Engineer: A proline sitting in a strand, beside a glutamate and near a cluster of valines, is the most distinctive residue of this site. The target is a NUDIX domain-containing protein from Actinomycetota, possibly just one domain of it, and the binder is a 71-residue minibinder.

Target: MPPHPVDGDAGGRAASAAAEPVEVVGRDGTVERVVGRAEMRAGHLRHRCTYVVVVDAEERVVVHQRAAWKDVWPSRWDLAFGGVVDVGEGWLDAARRELAEEAGIEADLVEVATGTYDDDDVSLLGHVFVARHDGPFTFPDGEVVASDRVPLTEVEAWISGRPHCPDAVALALPATTAWIRPDR

Starting binder: NPYEEYEDIKGAAKLPAAMLKKGQGSKEELIKEIKEGSKAIEDFAKKYPEYKEDADKQLKKLAEAIKKAKQ

Modelled complex:
Amino acid sequence: MPPHPVDGDAGGRAASAAAEPVEVVGRDGTVERVVGRAEMRAGHLRHRCTYVVVVDAEERVVVHQRAAWKDVWPSRWDLAFGGVVDVGEGWLDAARRELAEEAGIEADLVEVATGTYDDDDVSLLGHVFVARHDGPFTFPDGEVVASDRVPLTEVEAWISGRPHCPDAVALALPATTAWIRPDR
Amino acid sequence: NPYEEYEDIKGAAKLPAAMLKKGQGSKEELIKEIKEGSKAIEDFAKKYPEYKEDADKQLKKLAEAIKKAKQ
């Protein structure tokens, strides 16, 4: 197995190669064509992404800070683990893979939402999952450089005060809140 | 950085293989690109033997993609 260094140096590591294959999809998820990751980013092309919100036994959301070398929203805080789904990979398999790679855990996943998200930076079709897990988290692939646990009832306010990933707030947080139930 | 270089080399081979499977583009040109990428993976694993196990897995997948496209 090749080494996978944990390194915040932008010159020393990249998460995915420019030519890494990506499926371009329509809003319904139909695969329209395959392109390289750099072309997907430059063309603002819709692709498949998974979101896994991890909630512990005290109903706190695991939030994390993205590495500085990420090609989208470097160094921003995120409330979900996940990423681009590989060519031919199923949604649930991708969510499990990303959780293991980014957070170092395995957990049962519950799909709680799907939807599209579009802004000036990205265009994507997302599937949202919730995992219940208390840790510990090891962050083995170096994509996570800091983490915290924030009560679900407070996490929107907490993350809004920081540079953050708006897609997870839009797609993942409402569905996770509905599924876990409010603290009242 | 060998890790970063290897990821680039893999992507350059994997993309035409995924396009070939999808029926996207010129079959003949994609097969040529896959063979060039396979050679690059082989050469990388000779220079950095710690990558040999992963390289062998990738090479097997790439050869399979070519074989399937010729059926």

How does the binder sit?

Analyst: Its first helix runs across that proline, target P21, while its third helix meets the target's N-terminal loop. All structures and binding outcomes here are computed, not measured.

Engineer: Is binding preserved in the E7->F variant?

Analyst: No, it's predicted to be reduced. In the first helix, E7 only grazes target A17, and phenylalanine only grazes M1 and S16. Binder Y51 also loses its packing on target P3. The rigid ring seems to disturb the fit without finding a surface to cover.

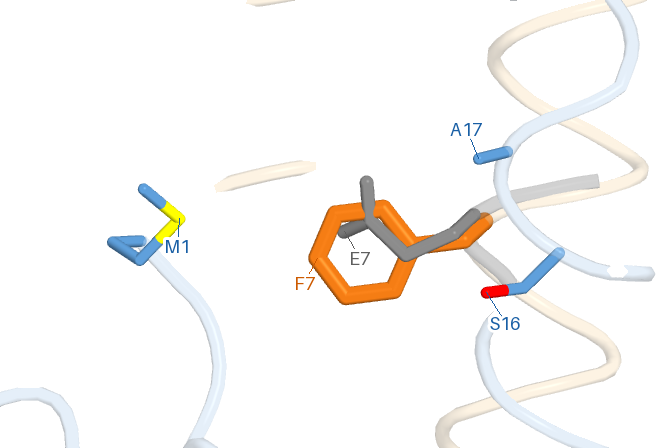
E7->F is shown near target M1, S16 and A17, with the old side chain gray, the new one orange and target residues blue. Dashes in these pictures mark polar contacts in a single prediction; the text goes by what most predictions agree on, which may be fewer bonds.

Engineer: Is G11->V + K14->A a gain or a loss?

Analyst: Seemingly a large loss, with no reliable complex predicted. Both lie in the first helix, where G11 skims target A19 and E20, and K14 forms a salt bridge with E20 and rests on P21. Alanine removes the charge and valine may crowd a close approach, but their effects can't be separated.

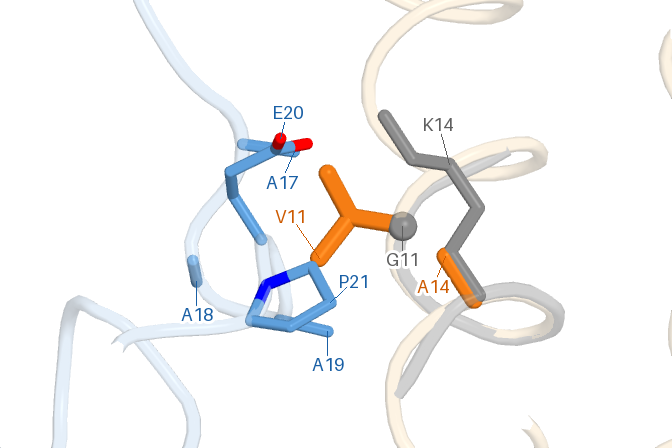
G11->V + K14->A is laid onto the earlier pose, near target A19, E20 and P21.

Engineer: Does Y3->N + A18->Y make this a weaker binder?

Analyst: Yes, far weaker in the prediction, which finds no convincing pose. In the starting first helix, Y3 lies against target P5 and binder A18 against target P21. Losing one ring may cost packing, while the new ring may not fit. Either could be responsible.

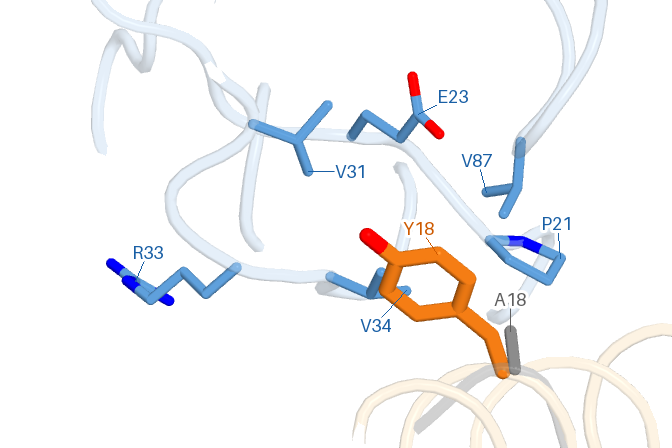
A18->Y is laid onto the earlier pose, near target P21, V34 and V87.

Engineer: Does the D8->E variant bind more tightly than the running best?

Analyst: No, predicted binding is essentially unchanged. This first-helix aspartate brushes target A17 and A18, and glutamate adds only a faint touch on S16. The charge is the same and the extra length buys little, so the starting design stays.

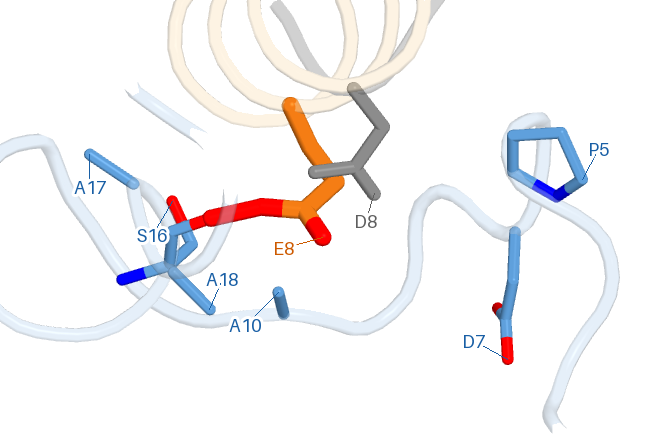
D8->E is shown beside target S16, A17 and A18.

Engineer: Is binding preserved with E53->I?

Analyst: No, it's predicted to fall sharply, and the binder's placement becomes uncertain. E53, in the third helix, hardly reaches target M1, so contacts don't explain this. Replacing an acid with a branched hydrophobic residue might unsettle the binder itself.

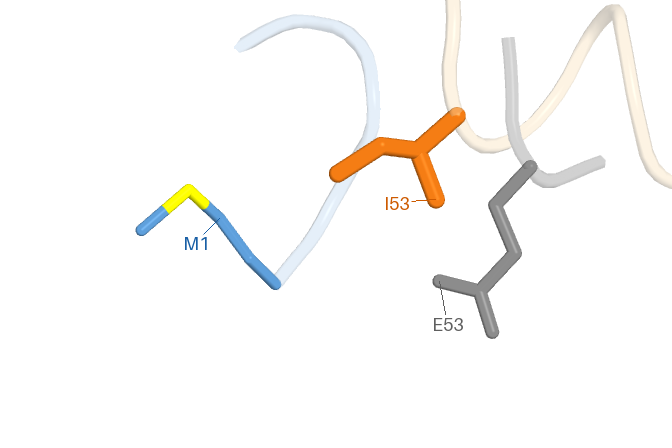
E53->I is shown with target M1.

Engineer: Is K22->Y a gain or a loss?

Analyst: Seemingly a gain, by the prediction. At the end of the first helix, K22 hydrogen-bonds to the backbone of target V31. Tyrosine instead packs against V31, V34 and V87 and hydrogen-bonds to E23. A ring with a polar tip plausibly suits a hydrophobic patch edged by an acid.

The pose shifts, and binder M19, Y51 and D54 lose their packing on target V34, P3 and P2 respectively. Even so, this variant becomes the running best.

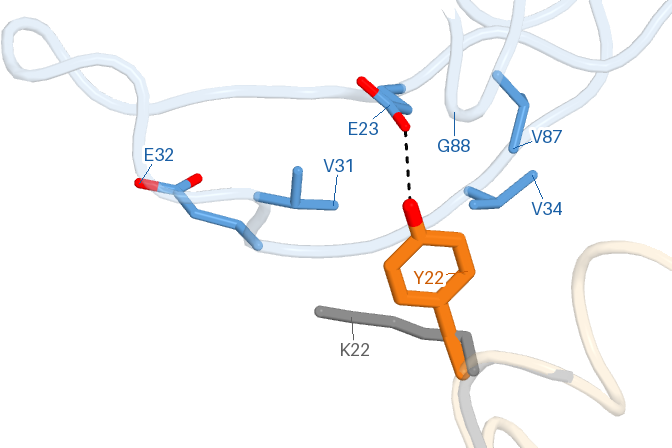
K22->Y is shown among target E23, V31, V34 and V87.

Engineer: Does Y3->F weaken that binder?

Analyst: Yes, it's predicted to be much weaker, with no dependable pose. In the shifted complex, binder Y3 both packs against target R13 and hydrogen-bonds to it. Phenylalanine keeps the ring but lacks the hydroxyl, suggesting that the polar tip matters in this arrangement.

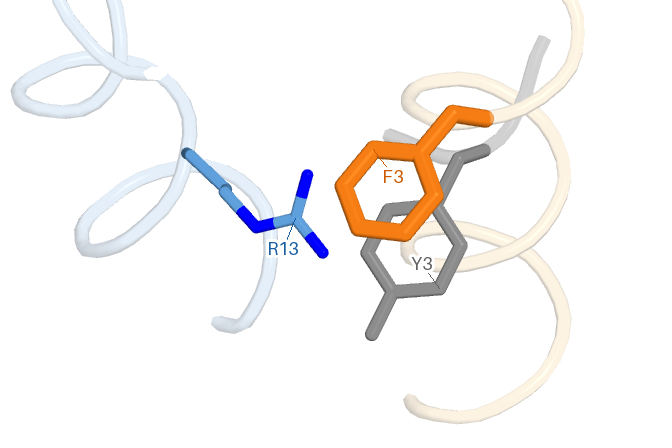
Y3->F is laid onto the earlier pose, beside target R13.

Engineer: With Y22 in place, does D8->E bind more tightly than the running best?

Analyst: No, computed binding is again about the same. D8 now rests on target S16, whereas glutamate rests on A17. The pose moves and binder Y51 regains target P3, but the exchange brings no clear benefit and isn't kept.

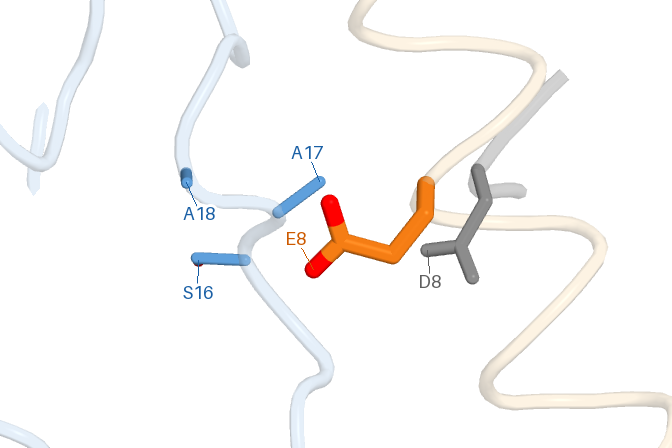
D8->E is shown near target S16, A17 and A18.

Engineer: Is binding preserved in the A18->K variant?

Analyst: No, a large drop is predicted, and no credible complex emerges. Binder A18 sits against target P21, where a long, charged lysine probably finds neither room nor a partner. The earlier variant with tyrosine here fits that need for a small residue, though it carries a second edit.

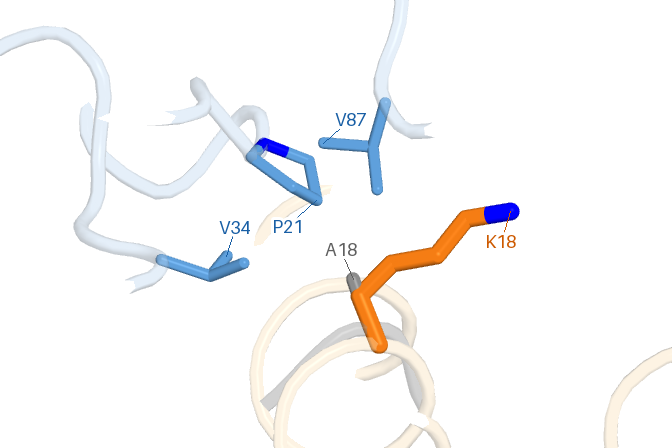
A18->K is shown with target P21, V34 and V87.

Engineer: Is E7->L a gain or a loss?

Analyst: Seemingly a gain in predicted binding. E7 has no lasting target contact in the running best, and leucine only lightly touches M1 and A17. Nearby, though, binder Y3 gains packing on target P3 and H4, and binder Y6 on M1.

Leucine may help the target's N-terminal loop settle against the helix. Hydrophobicity alone is unlikely to be enough, given phenylalanine's result, although that comes from the starting design. L7 is carried forward.

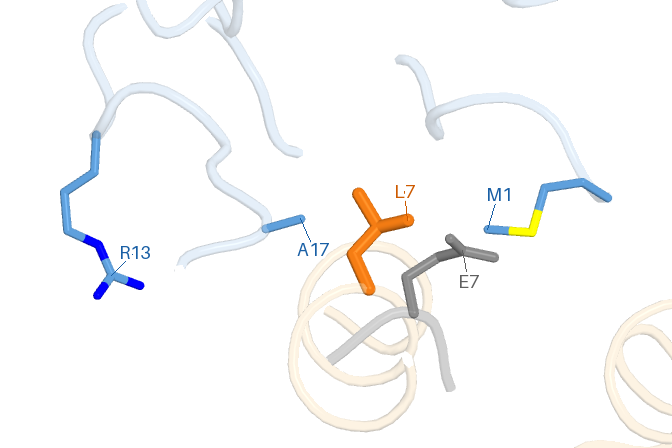
E7->L is shown near target M1, R13 and A17.

Engineer: Does N1->V + Y6->K make it a weaker binder?

Analyst: Yes, considerably weaker as modelled, with no trustworthy pose. N1, at the binder's tip, just brushes target P5, while Y6 packs against M1. Putting a charge where a ring meets methionine is the likelier cause, but neither edit appears alone.

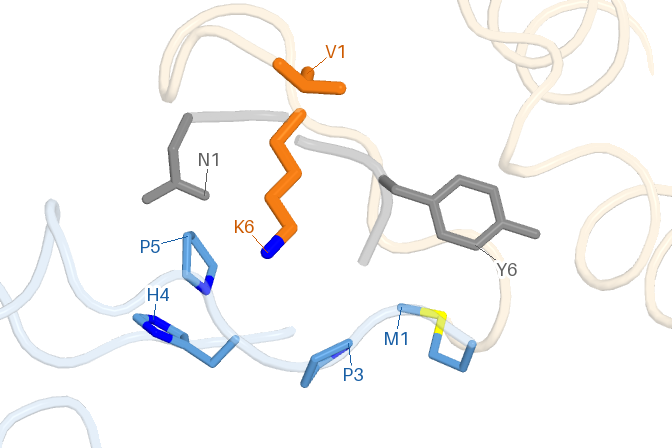
N1->V + Y6->K is laid onto the earlier pose, near target M1, P3, H4 and P5.

Engineer: Does K10->R + P16->A bind more tightly than the running best?

Analyst: Yes, it's predicted to bind more tightly. K10 only skims target M1, but arginine forms a salt bridge with E20, and binder K14 gains packing on that same glutamate. Binder position 16 has no steady contact either way, though replacing proline may steady the first helix. The credit can't be divided, and both edits are kept.

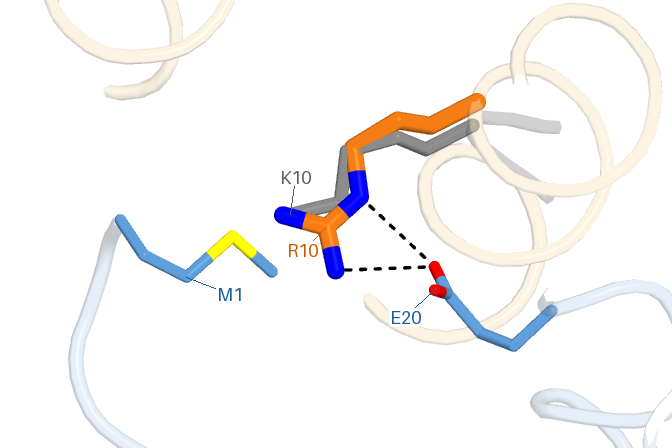
K10->R is shown with target M1 and E20.

Engineer: Is binding preserved with A12->I + Q24->M?

Analyst: No, it's predicted to be reduced. Binder position 12 only grazes target A19, before and after. In the loop following the first helix, methionine keeps Q24's packing on target R33 and V34 but can't make its hydrogen bond to the V34 backbone. Binder L15 also loses target G36. The missing bond is a plausible cause, though isoleucine may contribute.

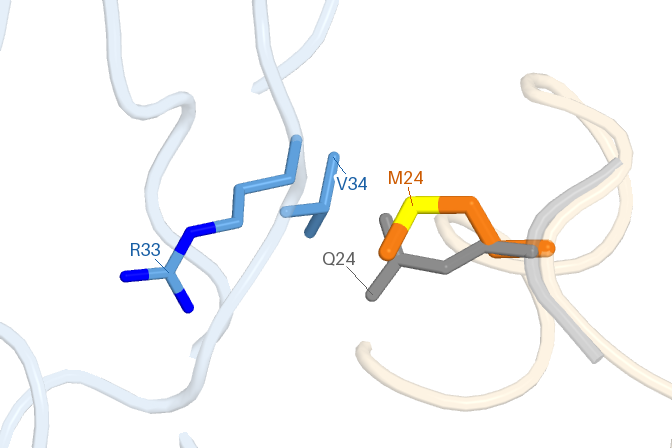
Q24->M is shown beside target R33 and V34.

Engineer: Is L15->A a gain or a loss?

Analyst: Seemingly a large loss, as the prediction no longer places the binder with confidence. From the first helix, L15 covers target P21, V35 and G36. Alanine is probably too short to fill that hydrophobic space.

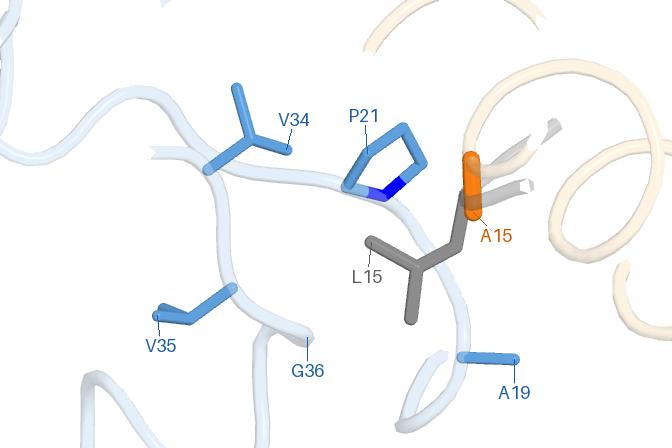
L15->A is shown among target P21, V35 and G36.

Engineer: Does E4->A make the binder weaker?

Analyst: No, predicted binding is about unchanged. Early in the first helix, E4 packs against target R13 and S16 but lies near the like-charged D9. Alanine only brushes G12 and S16. Lost packing and relieved repulsion may cancel, and E4 stays.

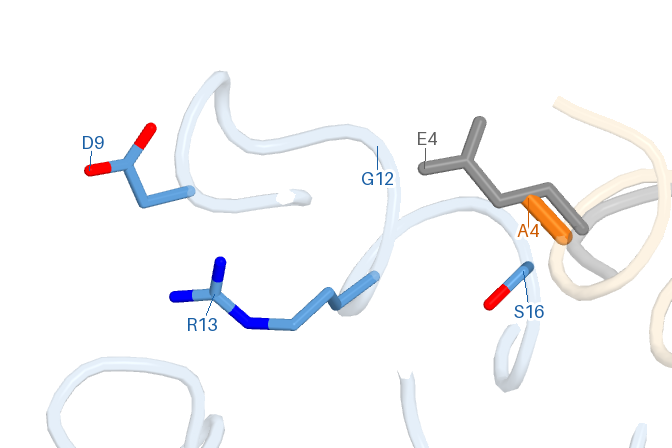
E4->A is shown near target D9, G12, R13 and S16.

Engineer: Does M19->Q + D54->W bind more tightly than the running best?

Analyst: No, predicted binding is far weaker. Binder M19 hardly touches target V34, while glutamine packs on it and hydrogen-bonds to its backbone. In the third helix, however, D54 rests on target M1 and tryptophan holds no steady contact.

Binder Y51 picks up target P3, but Y3, Y6 and L7 all lose M1. Tryptophan may dislodge that methionine, outweighing the new bond, though the edits aren't separated.

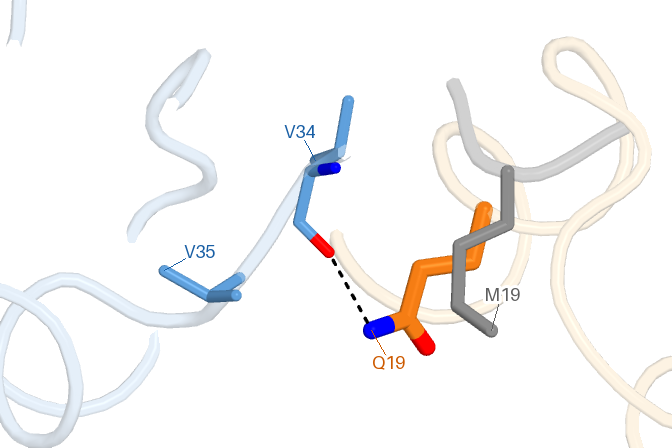
M19->Q is shown beside target V34 and V35.

Engineer: Which design is best overall?

Analyst: The one carrying K22->Y + E7->L + K10->R + P16->A. It's predicted to bind far better than the start, with a confidently modelled interface.

Final binder: NPYEEYLDIRGAAKLAAAMLKYGQGSKEELIKEIKEGSKAIEDFAKKYPEYKEDADKQLKKLAEAIKKAKQ

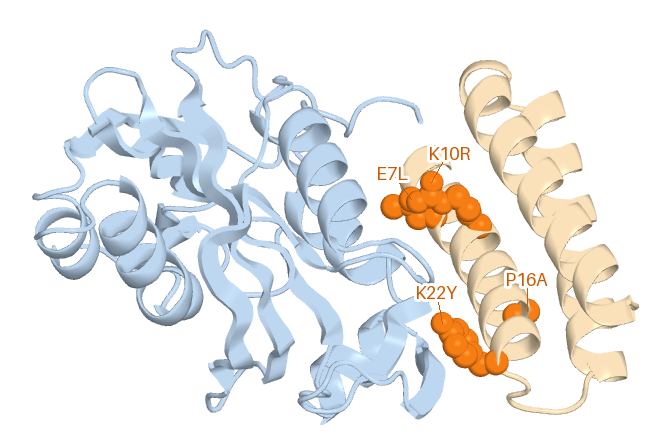
The whole final complex shows the target in pale blue, the binder in pale orange and the changed side chains as orange spheres.

Engineer: What does this target want from a binder?

Analyst: The predictions favor a helix with leucine at 15 and a small residue at 18 over target P21, and tyrosine at 22 against the valines and E23. They favor positive side chains at 10 and 14 around target E20, and a hydrogen-bonding glutamine at 24 by V34, though that evidence comes from paired edits. Around target M1, they favor tyrosines at 3 and 6 and leucine at 7, with D54 alongside.

Binder positions 4 and 8 tolerate the modest changes tried. The predictions argue against shrinking L15, putting a long side chain at 18, removing Y3's hydroxyl, placing phenylalanine at 7, or adding hydrophobic bulk at 53 and possibly 54.